User: An arginine on one of the target's helices stands out at this site, reaching toward an aspartate of the binder. The target is a MogA/MoaB family molybdenum cofactor biosynthesis protein, and the binder is an 86-residue minibinder.

Target sequence: MVSTRVAAGEATDHTGGPLVAALRSWGFDCDEPTVVPDIASSGQRSLGVALRTLVRSGVSVVVTTGGTGLTRDDVTPEVTAGLGGRVVPGIAEALRAAGMARGVPTAALSRGMACVVDDTLIVNLAGSRGAVADGVAVLADIVPHAVRQISRPVSAVLEA

Starting binder: DDDDDAEYEVELDRLDDDNYLATITERDGGRKRRIMIPVSEDEAGRLTPRRARRLFKELDDGEFNQPIIIVAARRRDDDDDDDDDD

How do they fit together?

Reply: The structures and binding effects here all come from evaluating computer models of the interface, not from measurement. That arginine is target R45, paired with binder D16. Binder residues 68 to 73 form a strand that hydrogen-bonds to the target's backbone on both sides, and another binder strand lies against target T34 to P37. Each mutant is compared with the reference, the best design so far.

User: What about Q66N? Binder Q66 sits in a loop and only grazes target D38, I39 and D73.

Reply: It is predicted to boost binding greatly and becomes the reference. N66 hydrogen-bonds to the backbone of target D73, so the shorter side chain probably places its amide better. The D16 salt bridge disappears.

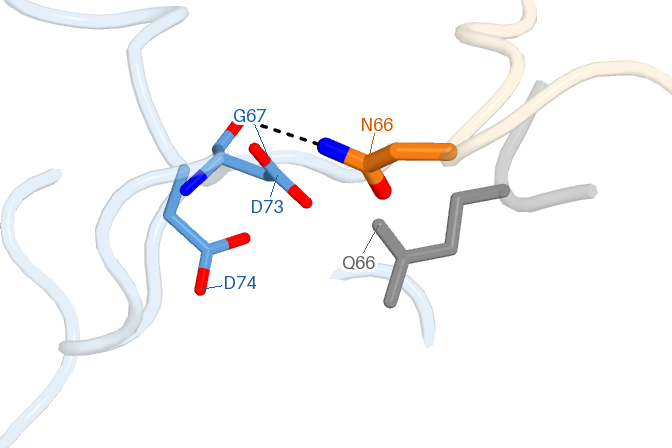
Q66N near target G67, D73 and D74, with the old side chain gray, the new one orange and target residues blue. Each close-up shows one of several predicted models, with close polar atoms joined by dashes; a bond that most other predictions lack is treated as absent in the text.

User: And I70F+V71Y, in the buried strand? Binder I70 touches target V36 and L47, while V71 rests on L19, V20, L23 and P33.

Reply: The calculation disfavors the pair. Backbone bonds survive, F70 additionally reaches target A50, L51, L54 and T64, and Y71 gains G16, V63 and T65 but leaves L23. The rings may crowd the site together, though neither can be blamed alone.

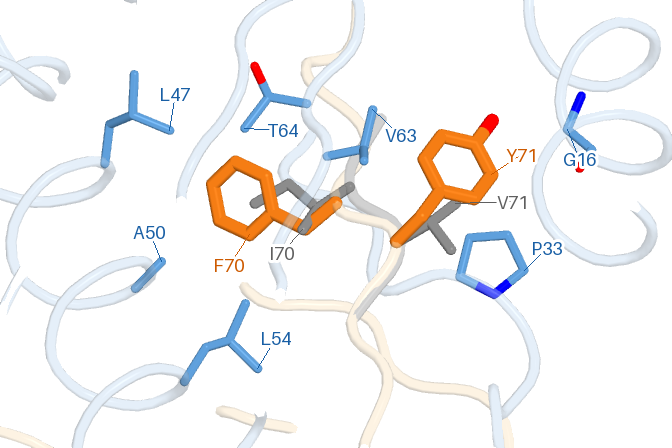
I70F+V71Y among target G16, P33, L47, A50, L54, V63 and T64.

User: How does N65V+I68H fare? Binder N65 hydrogen-bonds to target D73, and I68 lies against L47 and G66.

Reply: Binding is predicted to diminish. V65 cannot make that side-chain bond, and N66 loses its own bond to D73. H68 keeps target L47 but trades G66 for D38. Either the loosened loop or the more polar ring could be responsible.

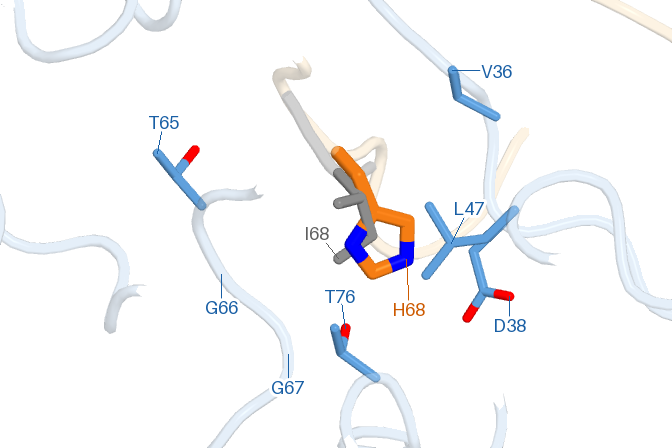
I68H beside target V36, D38, L47 and G66.

User: Binder L21 leans from its strand onto target V49 and T53. What does L21Q do?

Reply: It is disfavored by the calculation. Q21 turns to hydrogen-bond with target S46, apparently a poor exchange for nonpolar cover on that helix.

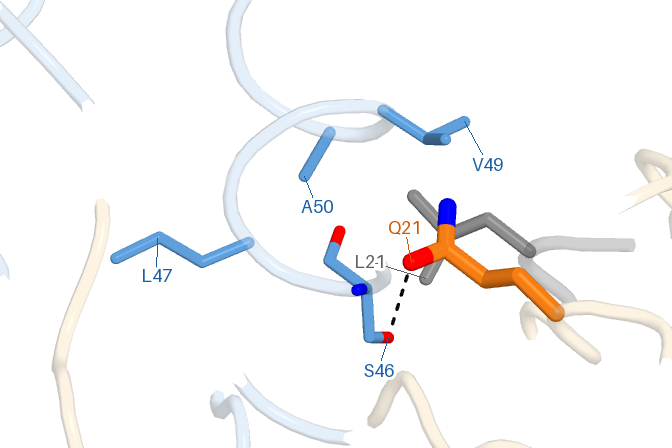
L21Q near target S46, V49 and A50, with the old binder overlaid on the new pose.

User: What about N65P, at the loop residue bonded to target D73?

Reply: This is predicted to diminish binding. P65 has no lasting contact, and binder I37 and F64 come away from target I39. Proline may shift the loop in this reference.

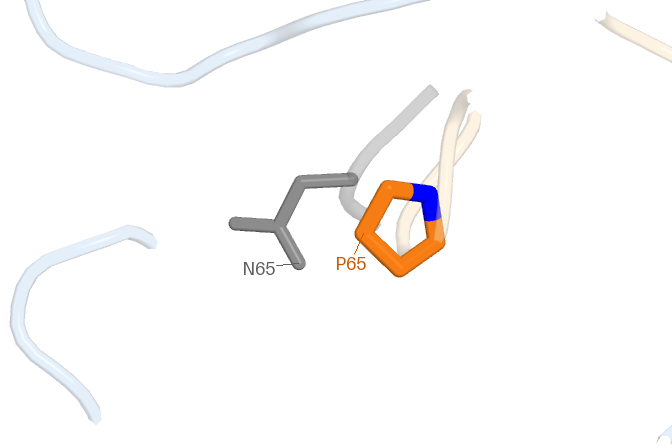
N65P, with the old binder overlaid on the new pose and no target residue close enough to draw.

User: And R34Y? Binder R34, in a strand, forms a salt bridge with target D31, touches T34 and pairs with the V35 backbone.

Reply: The calculation strongly disfavors it. Y34 keeps the T34 and V35 contacts, but the bridge goes, as does binder K32's contact with target E32. A positive side chain probably suits this acidic stretch better.

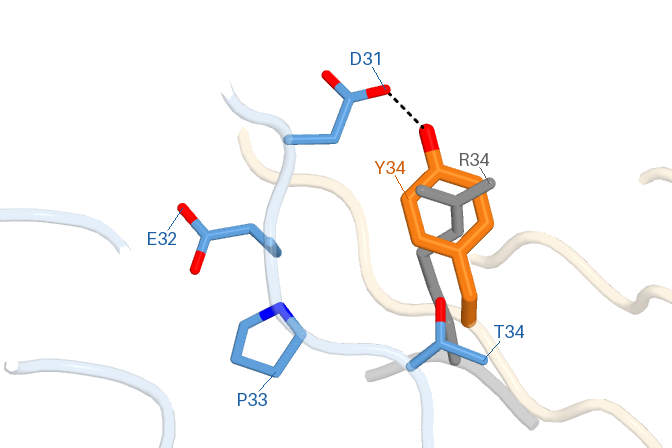
R34Y alongside target D31, E32, P33 and T34.

User: Binder D61, in a helix, merely brushes target T4. How does D61Y do?

Reply: It is predicted to diminish binding sharply. Y61 finds no stable partner on the target, and the contacts do not explain so large an effect.

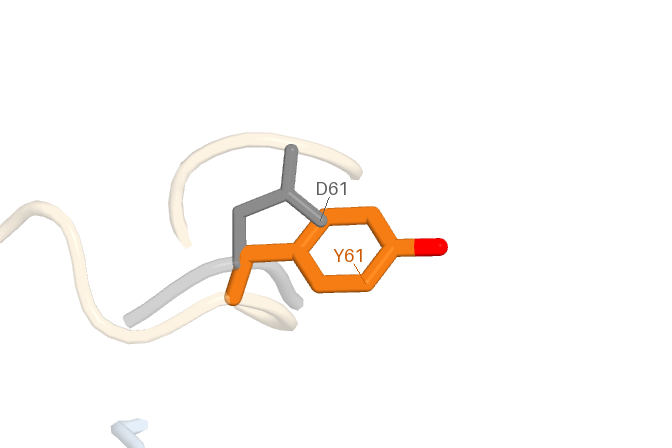
D61Y, with the old binder overlaid on the new pose and no target residue within drawing range.

User: What happens with N66A, where the asparagine bonds to the backbone of target D73?

Reply: The calculation disfavors it. A66 just skims target I39. Both alanine and glutamine miss the D73 bond and rank below asparagine, suggesting that this bond matters.

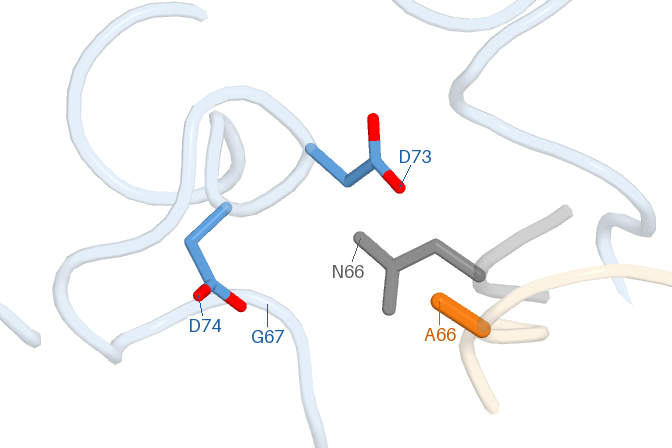
N66A near target G67, D73 and D74.

User: And L15D? Binder L15 sits in a strand against target V49.

Reply: Predicted binding diminishes. D15 holds no consistent contact, even with target R45 nearby. A carboxylate is presumably a poor cover for valine.

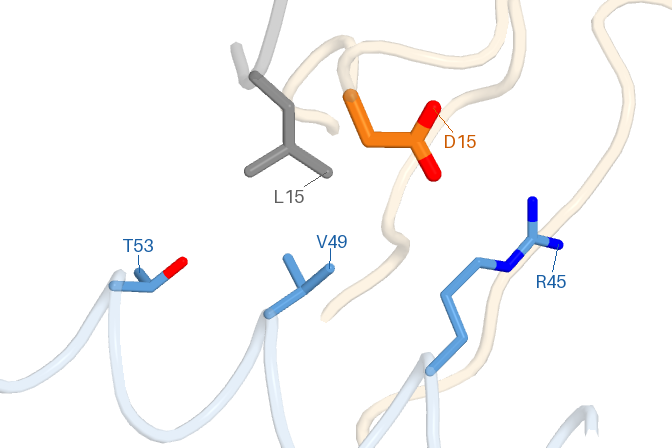
L15D facing target R45, V49 and T53.

User: Binder P38, also in a strand, rests on target S46. What about P38V?

Reply: It is favored by the calculation and becomes the reference. V38 touches target R45, S46 and V49, and its backbone hydrogen-bonds to S46. Valine has the backbone NH that proline lacks, which may help alongside the wider packing. The D16 bridge returns, while R34's bridge to target D31 goes, so that bridge is evidently dispensable here.

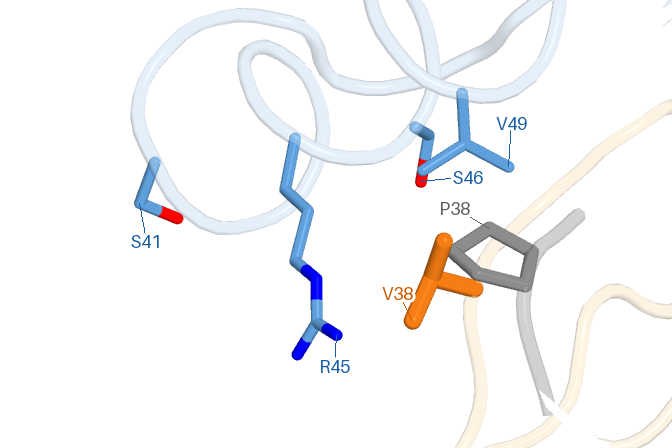
P38V beside target S41, R45, S46 and V49.

User: How about L21W+R74M? Binder L21 covers target V49 and T53. R74, in a loop, bridges to D31, hydrogen-bonds to S57 and the D29 backbone, and touches V59.

Reply: Together they are predicted to diminish binding greatly. W21 lies on target S46, V49 and A50, leaving T53. M74 keeps the backbone bond and touches G58 and V59, but loses D31 and S57. Those polar losses are a plausible cause, as is tryptophan's bulk.

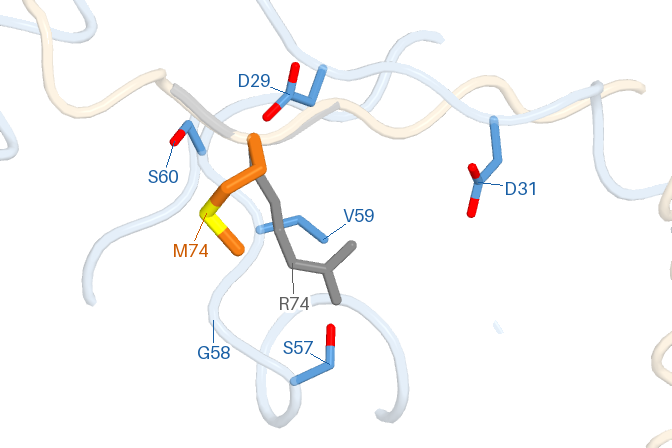
R74M among target D29, D31, S57, G58, V59 and S60.

User: And N19E+I69P, both in strands? Binder N19 touches target R45, while I69 touches V35 and bonds to the T65 backbone.

Reply: The pair is predicted to boost binding, and both replacements join the reference. E19 adds a salt bridge to target R45. P69 keeps the T65 bond, which proline can accept through its carbonyl, but leaves V35. Charge pairing or a stiffer backbone could help; their shares are unknown.

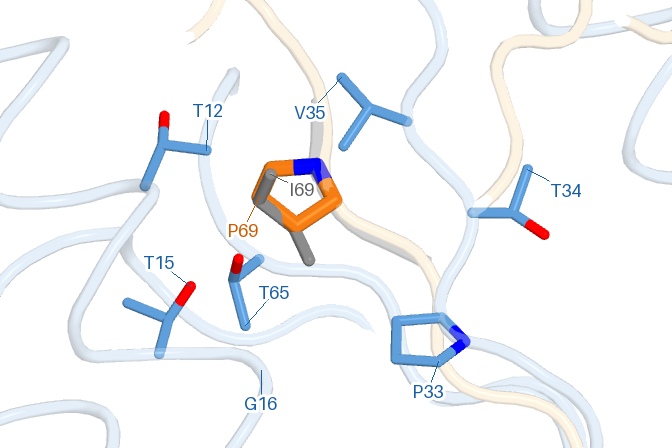
I69P near target T15, G16, P33, V35 and T65.

User: What about R50A+D77G? Neither binder R50, in a helix, nor D77, in a loop, stays in contact with the target.

Reply: Predicted binding is essentially unchanged, so the reference stands. The new residues make no lasting contacts either, which likely explains it.

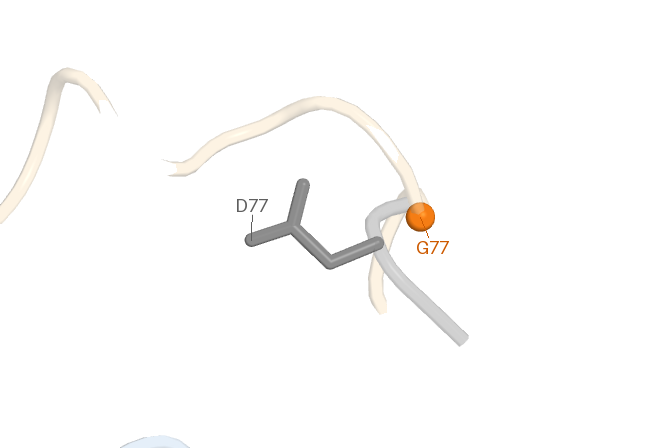
D77G, with no target residue near enough to draw.

User: Binder V71 nestles against target L19, V20 and L23. What does V71F do?

Reply: The calculation is about indifferent, and valine stays. F71 keeps its backbone bond to target V63 and reaches T15, G16 and P33, but leaves L23. Binder A72 also loses its backbone bond to target D31. A ring seems to fit here, with gains and losses cancelling.

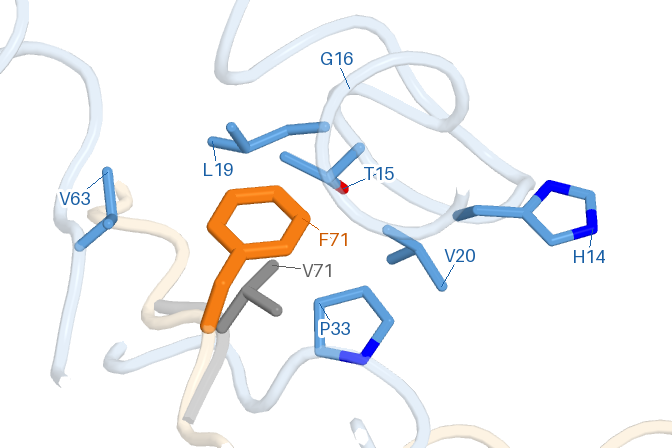
V71F among target T15, G16, L19, V20, P33 and V63.

User: And N65P on the present reference, where binder N65 still bonds to target D73?

Reply: This time predicted binding hardly changes, and the replacement is not kept. P65 grazes target D38, and binder N66 switches its hydrogen bond from D73 to D38. That may compensate, so proline's cost appears to depend on its surroundings.

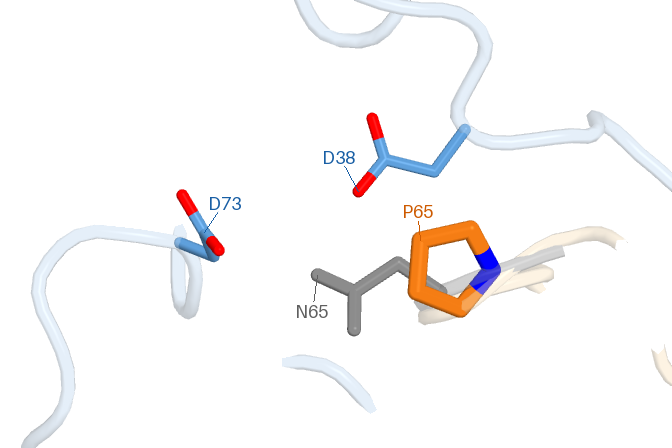
N65P near target D38 and D73.

User: Which design comes out best, and what does this target want?

Reply: The best carries N19E+P38V+Q66N+I69P. The calculation strongly favors it over the start, and its modelled interface is confident.

Final binder: DDDDDAEYEVELDRLDDDEYLATITERDGGRKRRIMIVVSEDEAGRLTPRRARRLFKELDDGEFNNPIPIVAARRRDDDDDDDDDD

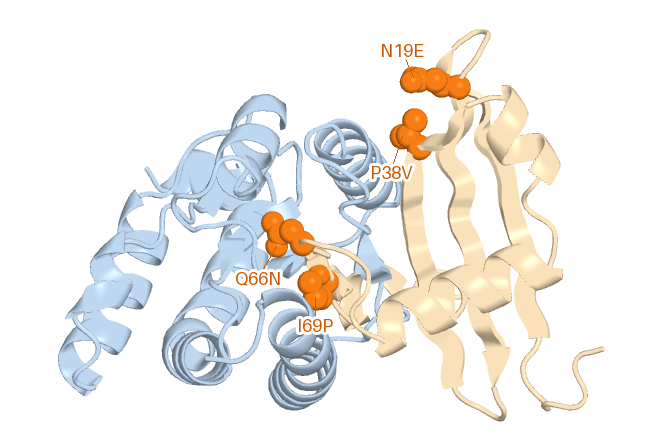
The final complex, with the target pale blue, the binder pale orange and side chains that differ from the start as orange spheres.

The predictions favor keeping the backbone pairing of binder residues 68 to 73, with compact nonpolar side chains against target L19, V20, L23, L47 and L54. Phenylalanine is tolerated at binder 71, and proline at 69.

On the target helix from R45 to T53, they favor leucines at binder 15 and 21 and valine at 38, with acidic residues at 16 and 19 facing R45. Near target D73, asparagine at binder 66 has the clearest support, while asparagine at 65 matters less consistently. Arginines at binder 34 and 74 appear to suit the target's acidic D29 to E32 stretch, although 74 never changes alone.

The predictions argue against polar replacements at binder 15 or 21, tyrosine at 34 or 61, and the combinations I70F+V71Y, N65V+I68H and L21W+R74M.